# Recognition of a CinA family protein by a minibinder

The target is a CinA family protein from Bacillota, possibly a single domain of it: MVIEEKVVDYLIQKGYHIAFAESCTGGLASARIVNVPNASKVLNSSFVTYSNEAKMKFLGVKRESLEKYGAVSEQVAKEMACGVSKVADAEIGIGISGIAGPSGGTKEKPVGMVCFGIKVNQTCYTYTQYFLNKSRNEVRKESVDFVLTKLLELII

The starting design is a minibinder of 63 residues: REFDPDKLAGIIVVPDEDDDGAAVYVAVYLDDDDRVAMYLSRPVSERQRERFRRIAERALRNN

Co-folded model of the target and the binder:
Amino acid sequence: MVIEEKVVDYLIQKGYHIAFAESCTGGLASARIVNVPNASKVLNSSFVTYSNEAKMKFLGVKRESLEKYGAVSEQVAKEMACGVSKVADAEIGIGISGIAGPSGGTKEKPVGMVCFGIKVNQTCYTYTQYFLNKSRNEVRKESVDFVLTKLLELII
Amino acid sequence: REFDPDKLAGIIVVPDEDDDGAAVYVAVYLDDDDRVAMYLSRPVSERQRERFRRIAERALRNN
């Protein structure tokens, strides 16, 4: 069974919903879940929030956090995860914010840096991954692989 | 009427309930009166369209 099938099976069994707040992945994480039969039982809506304004308006990401830590940060990814969980009424909220490239990186935040928030009920976890020397599409795909794998580790 | 691209509030991704394995991408704009306007990546029933509008409005009101 592929990882997204395991995620959907667990969520159906628990009666849980999942929602994604995506930036650099552009809807790919949501689409991975939608590919699974019966995904509509566990995913009602997800949000793609490229701009800081969209993150604030749809997800309640704090302006202060964006100013202090930047959009690509564990703090903003956490706020994206918690915000999407609230907005979508989902026990599982996932925030993904990163730099898929080929441009947009700095020495401190290089291309391939991706931050994740995973909210499971009342608990939120954060991660940072560096998918270095990868194409834009590889960074995006590997981000989805990572976050779904990590989610399974947290819920199983 | 045409919407200003700078007025894009966000994109909502929703499973298409009539086509298992498909997603609808909903571009949400705010017009000059702060009303929600939506552009969809594929046609859907009027019931689904109304559901998407309620999702967008709930998100914007909670934040």

The site centers on a target strand running from Ser46 to Thr49. The binder's first strand pairs with it, Ile11 and Val13 making backbone hydrogen bonds to target Val48 and Ser46. On one side, binder Pro15 rests against target Val34, Ser40 and Leu43. On the other, the binder's helix reaches target Phe47, Lys57 and Phe58.

None of these binders has been made or assayed, and all structures and outcomes are computed. Each candidate is built on the best design so far, and its replacements are kept only if it scores above that design.

## I11S and I12F

Together, I11S and I12F score far below the starting design. Binder Ile11 lies against target Val48 and Ile12 against target Phe47, but the candidate has no reliable placement on the target. Both replacements remove β-branched side chains, which suit strands, so the pairing may suffer; either could be responsible.

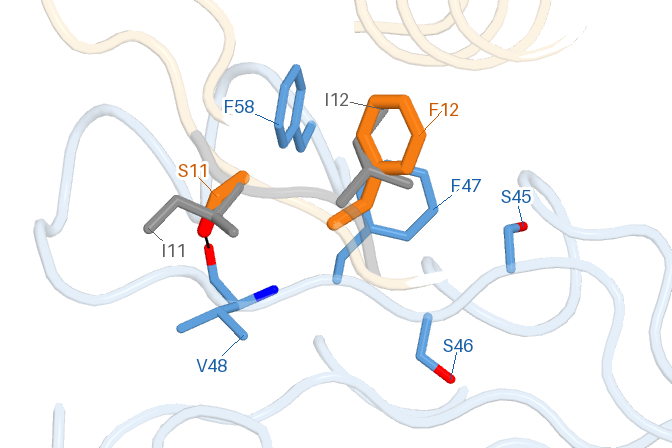
I11S and I12F near target Phe47 and Val48, with old side chains gray, new ones orange and target residues blue. These views use one predicted model apiece and draw its polar contacts as dashes; only those that persist from model to model count as bonds in the text.

## K7R and A9E

The candidate with K7R and A9E outperforms the starting design in silico, and both are carried forward. Binder Glu9 keeps alanine's contact with target Phe58 and adds a salt bridge to target Lys57, although binder Leu60 loses touch with that lysine. Neither lysine nor arginine at binder position 7 engages the target steadily. The charge pair is the likelier explanation, but it is not tested alone.

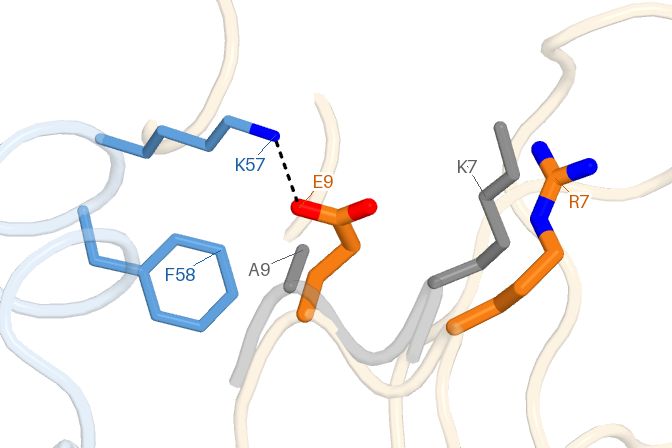
A9E and K7R, shown with target Lys57 and Phe58.

## I11Q, I12M, D20W and G21T

Combining I11Q, I12M, D20W and G21T scores far below the best design so far, and the binder's position becomes uncertain. Both strand isoleucines give way to more flexible side chains. In the binder's loop, tryptophan displaces Asp20, which hydrogen-bonds to the backbone of target Asn38, and threonine restricts the backbone at Gly21. The blame cannot be divided among them.

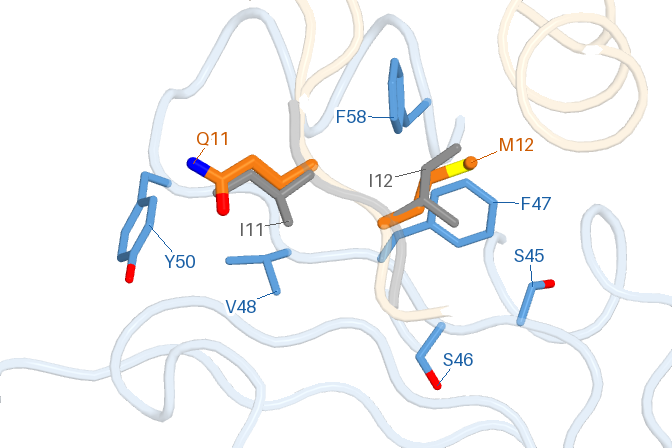
I11Q and I12M beside target Ser46, Phe47 and Val48.

## L60D and N62F

With L60D and N62F, the design underperforms badly in silico and no dependable complex emerges. Binder Leu60 lies against target Phe58, whereas Asn62 only grazes target Val87. A carboxylate is a poor partner for the face of an aromatic ring, making Asp60 a plausible culprit, though the bulky Phe62 may contribute.

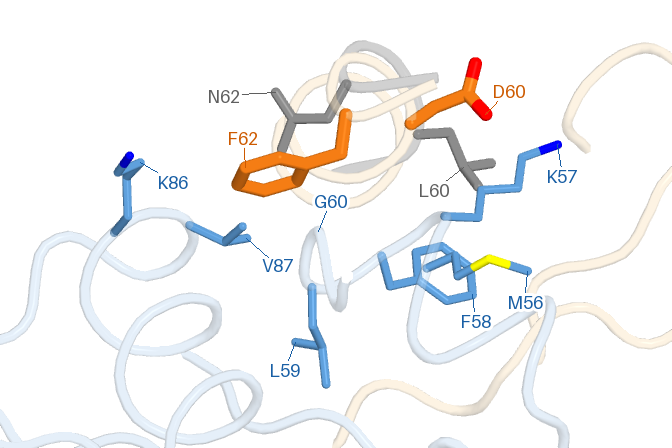
N62F and L60D near target Lys57, Phe58 and Val87.

## G10A

G10A scores above the best design so far and is retained. Binder Gly10 hardly reaches target Val48 and Phe58, while alanine sets a methyl group against the Phe58 ring. The binder's helix gains contacts too: Ala59 meets target Val87, Leu60 regains target Lys57, and Asn63 hydrogen-bonds to the backbone of target Gly60. The methyl probably fills a small gap and may also steady the strand.

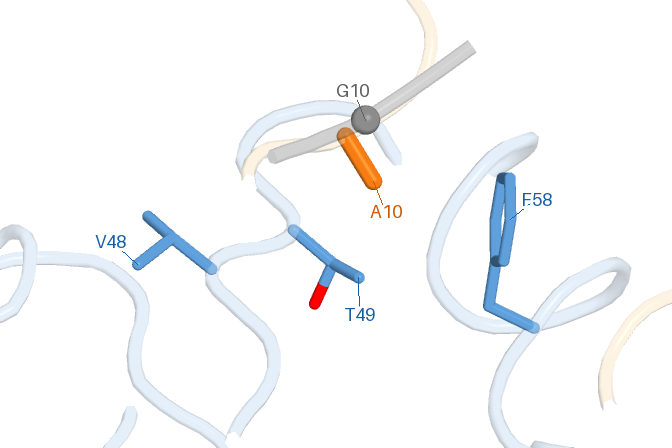
G10A with target Val48, Thr49 and Phe58.

## G21L

A single replacement, G21L, scores far below the best design so far. Binder Gly21 skims target Val34 and Asn35, and leucine makes a new contact with target Pro37, so the contacts do not explain the loss. The loop may need a backbone conformation that comes easily only to glycine.

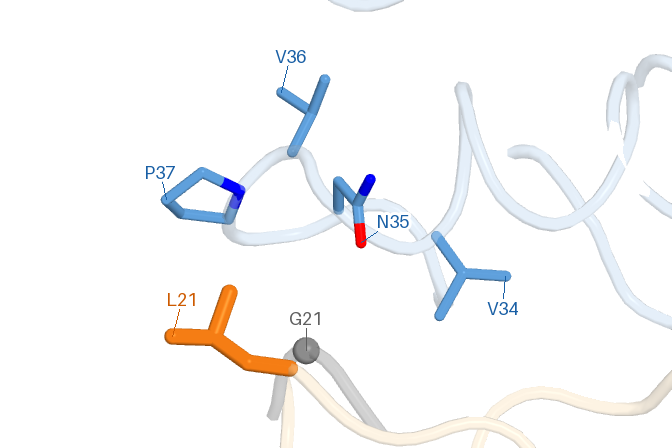
G21L beside target Val34, Asn35 and Pro37.

## V14A

V14A scores about level with the best design so far and is set aside. Either side chain only brushes target Asn44 and Ser45. Binder Ile12 gains target Ser45 and binder Ile55 gains target Val87 and Ala88, while binder Ala23 and Ala59 lose target Val34 and Phe47, respectively. These shifts may cancel.

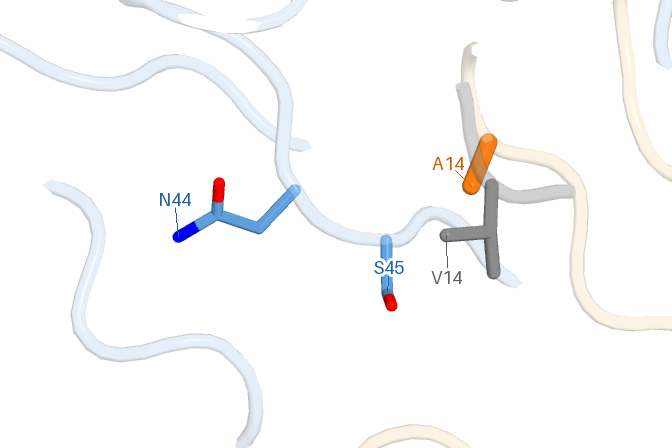
V14A next to target Asn44 and Ser45.

## E17L

E17L makes no appreciable difference in silico. Glu17, in the binder's loop, has no stable partner on the target, and leucine merely grazes target Ser40. Binder Val14 gains a contact with target Ser45, but the leucine itself seems too peripheral to bury much surface.

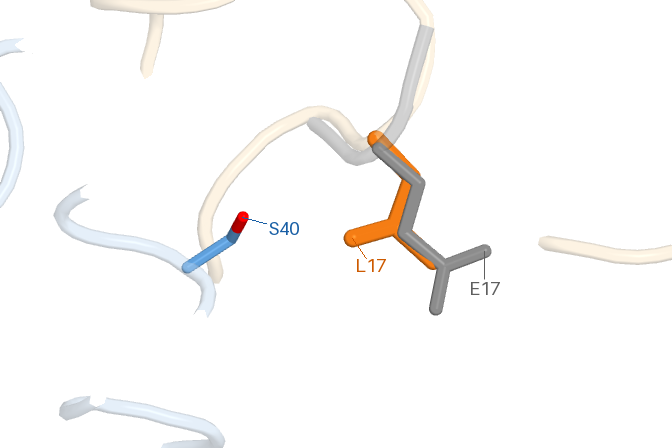
E17L near target Ser40.

## I11T

With I11T, the candidate scores on a par with the best design so far, and Ile11 stays. Threonine preserves both the backbone hydrogen bond and the side-chain contact with target Val48. It is β-branched like isoleucine, which suggests that shape matters more here than a wholly nonpolar surface.

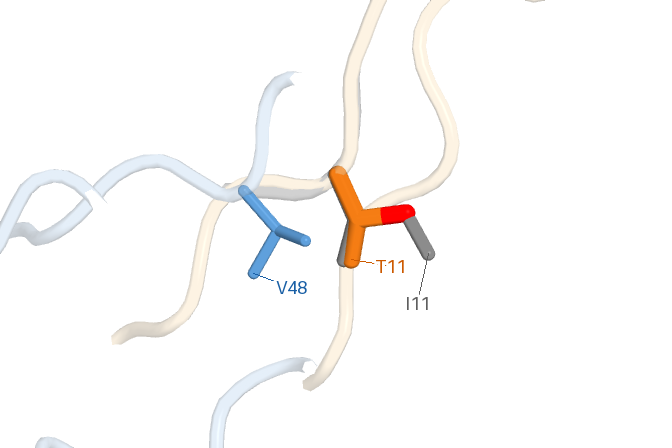
I11T with target Val48.

## V13I, P15R, D20S and L60F

The set V13I, P15R, D20S and L60F underperforms by a wide margin in silico, leaving the docking unresolved. Binder Val13, against target Ser30, and Leu60, against target Lys57 and Phe58, both grow larger. A long, charged arginine replaces Pro15 beside target Val34 and Leu43, and the residue bonded to target Asn38 changes as well. Crowding is plausible, but no single cause is isolated.

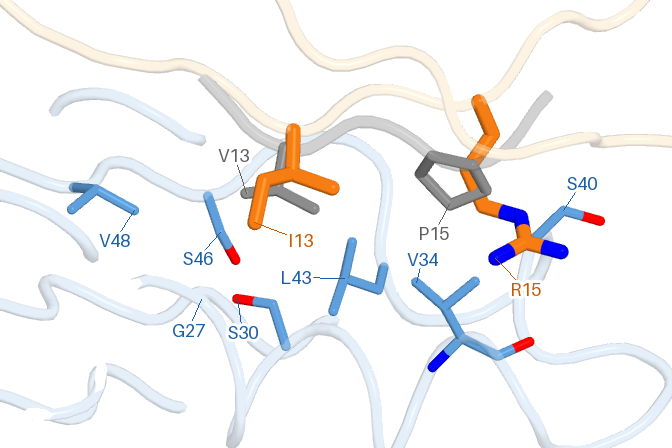
V13I and P15R among target Ser30, Val34, Ser40 and Leu43.

## I12R, V13A, R58K and N63D

I12R, V13A, R58K and N63D together score far below the best design so far, with no trustworthy binding mode. The strand replacements put a charge where binder Ile12 meets target Phe47 and shorten the side chain facing target Ser30. Binder Arg58 is only loosely engaged, but Asn63 hydrogen-bonds to the backbone of target Phe58 and Gly60, and aspartate lacks its side-chain donor.

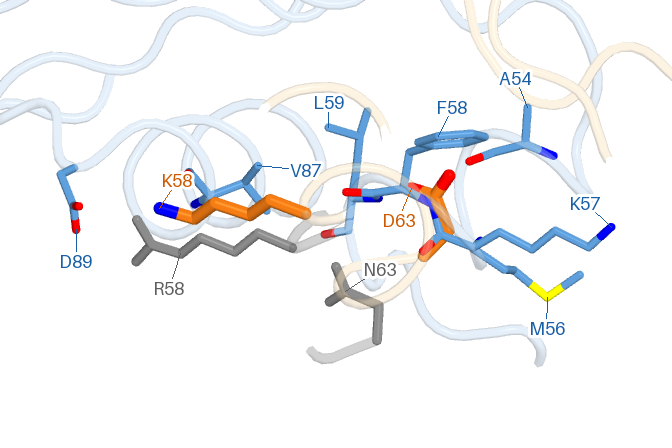
N63D and R58K, laid onto the earlier design's pose, near target Phe58, Leu59, Val87 and Asp89.

## V14A and N62L

Paired with N62L, V14A outperforms the best design so far in silico, and both are carried forward. Binder Asn62 has no lasting target contact, whereas Leu62 lies against target Lys86, presumably along its hydrocarbon stem. Binder Ile12 and Ile55 make the same gains as with V14A alone, and Ala23 again loses target Val34. Since V14A by itself is neutral, the improvement points to Leu62, at least in this pairing.

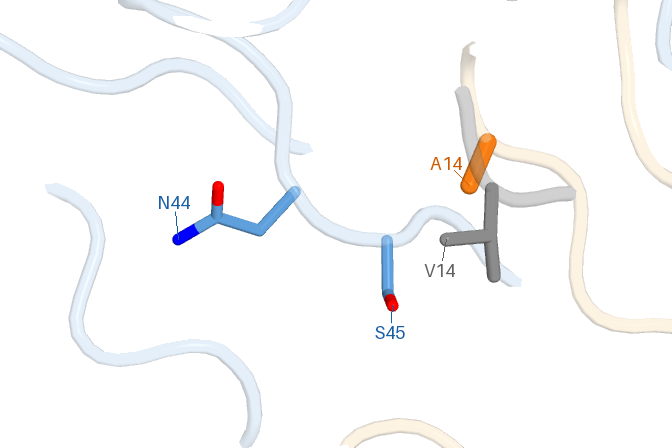
V14A alongside target Asn44 and Ser45.

## I12R and V13A

On their own, I12R and V13A score far below the best design so far, and the binder again finds no convincing position. The pair is thus disruptive without R58K or N63D. Arginine is probably ill suited to the space binder Ile12 occupies against target Ser45 and Phe47, and alanine may leave a gap at target Ser30.

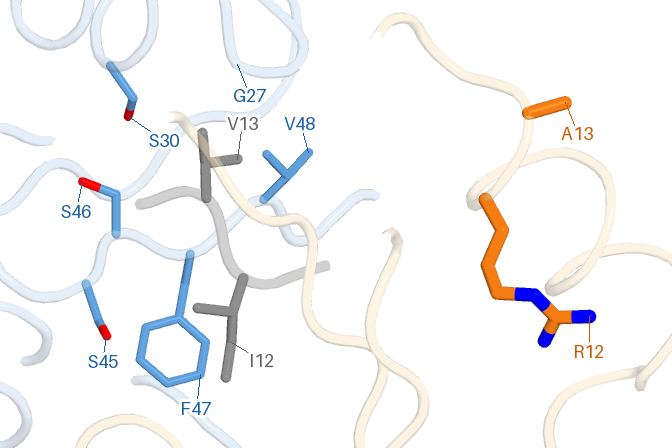
I12R and V13A, laid onto the earlier design's pose, with target Ser30, Ser46 and Phe47.

## L30I, A56V, L62K and N63M

The candidate carrying L30I, A56V, L62K and N63M underperforms in silico. Binder Ile30 reaches target Phe58, which Val56, like the alanine before it, only skims. Binder Lys62 meets target Val87 instead of Lys86, where like charges could repel. Binder Met63 touches target Met56, Lys57 and Gly60 but forfeits asparagine's hydrogen bond to the Phe58 backbone. These losses may outweigh the added nonpolar contact.

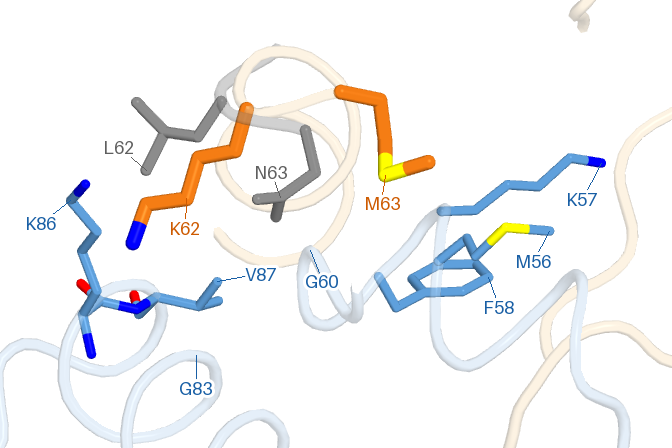
N63M and L62K near target Lys57, Phe58, Lys86 and Val87.

## E9D and D20E

Exchanging acids through E9D and D20E scores below the best design so far. Binder Asp9 keeps the salt bridge to target Lys57 and the contact with Phe58, and binder Glu20 keeps target Pro37 and Asn38. The contacts leave the decline unexplained, although aspartate's poorer fit to strands could play a part.

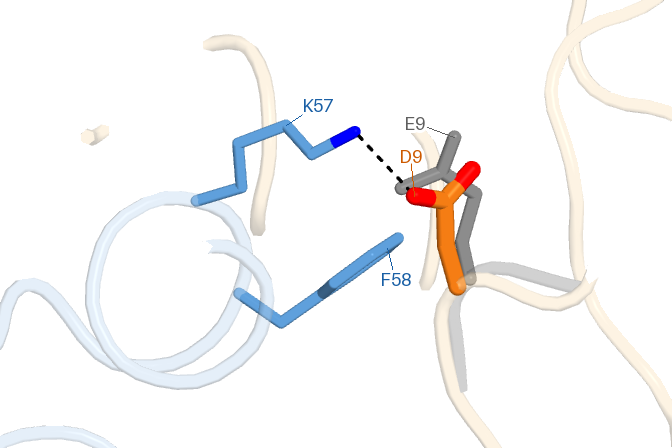
E9D with target Lys57 and Phe58.

## P15I, D20L, A23F and L30V

P15I, D20L, A23F and L30V jointly score far below the best design so far. Binder Ile15 retains proline's partners and adds a backbone hydrogen bond to target Asn44, while binder Phe23 covers target Ala31 and Val34. However, binder Leu20 loses target Pro37 and Asn38, Val30 loses a faint touch on target Lys57, and Ile55 leaves target Val87 and Ala88. The loop may be destabilized without its proline and aspartate.

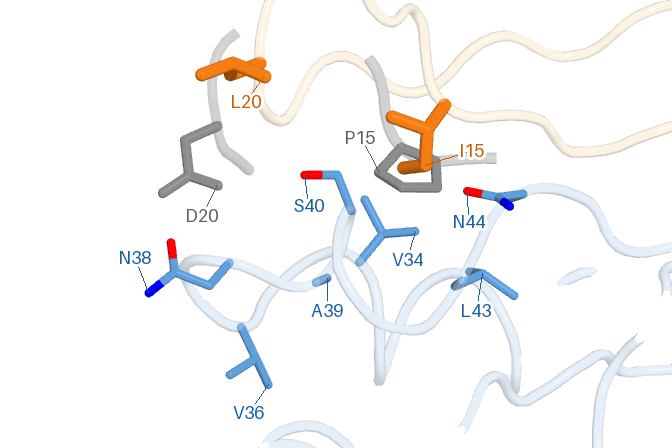
P15I and D20L amid target Val34, Asn38, Ser40 and Asn44.

## L30D and L60V

With L30D and L60V, the design underperforms the best design so far in silico. Binder Val60 still meets target Lys57 and Phe58, while Asp30 makes no persistent target contact, and gains and losses elsewhere are mixed. The cost may lie within the binder, since aspartate is unfavorable in strands and valine suits helices less well than leucine.

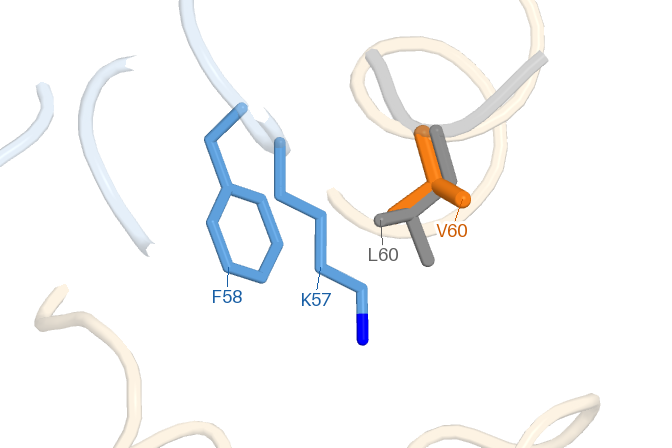
L60V beside target Lys57 and Phe58.

## E2P, A22V, A27G and S41D

The combination of E2P, A22V, A27G and S41D scores above the best design so far and is kept. Binder positions 2, 27 and 41 make no regular target contact before or after, and Val22 brushes target Val34 as alanine does. Elsewhere, binder Ala23 regains target Val34, Arg51 bonds to the backbone of target Asn44, and Asn63 meets target Leu59, while Ile12, Asp20 and Ile55 lose contacts. The benefit appears indirect and cannot be assigned to one replacement.

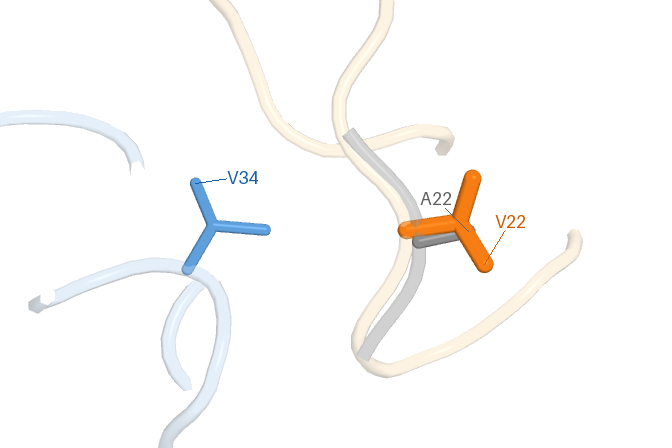
A22V near target Val34.

## The resulting design

This last candidate is the best overall, scoring far above the start with a confidently predicted interface. It carries E2P, K7R, A9E, G10A, V14A, A22V, A27G, S41D and N62L.

Its sequence is: RPFDPDRLEAIIVAPDEDDDGVAVYVGVYLDDDDRVAMYLDRPVSERQRERFRRIAERALRLN

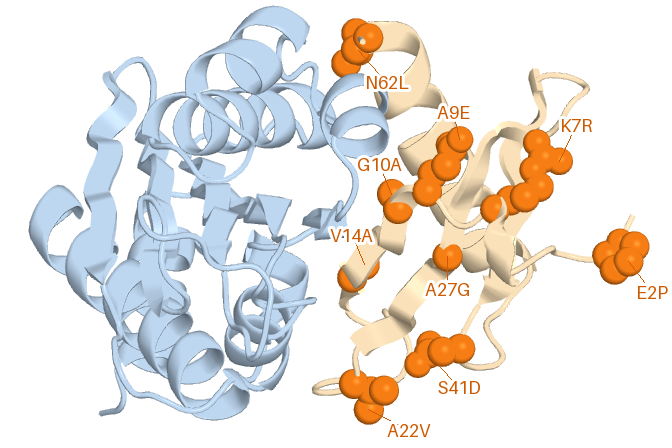
The final complex, with the target pale blue, the binder pale orange and side chains that differ from the start as orange spheres.

## What the target asks of a binder

The predictions favor a binder strand paired with target Ser46 to Val48 and carrying β-branched side chains: isoleucine or threonine at position 11, isoleucine at 12 against target Phe47, and valine at 13 against target Ser30. Binder Pro15 and Ala23 cover target Val34, while positions 14 and 17 tolerate the changes tried.

Around target Phe58, the favored binder surface is nonpolar, formed by Ala10, Val28, Ala59 and Leu60, with Glu9 at its rim pairing with target Lys57. At the end of the binder's helix, predicted binding is best with Leu62 against target Lys86 and with Asn63 hydrogen-bonded to the target backbone.

The clearest things to avoid are leucine in place of binder Gly21 and the pairing of Arg12 with Ala13. Every candidate that alters binder Ile12, Asp20, Leu30 or Leu60 also scores lower, though always with other replacements present. Extra nonpolar contact alone does not ensure better predicted binding, particularly in the binder's loop.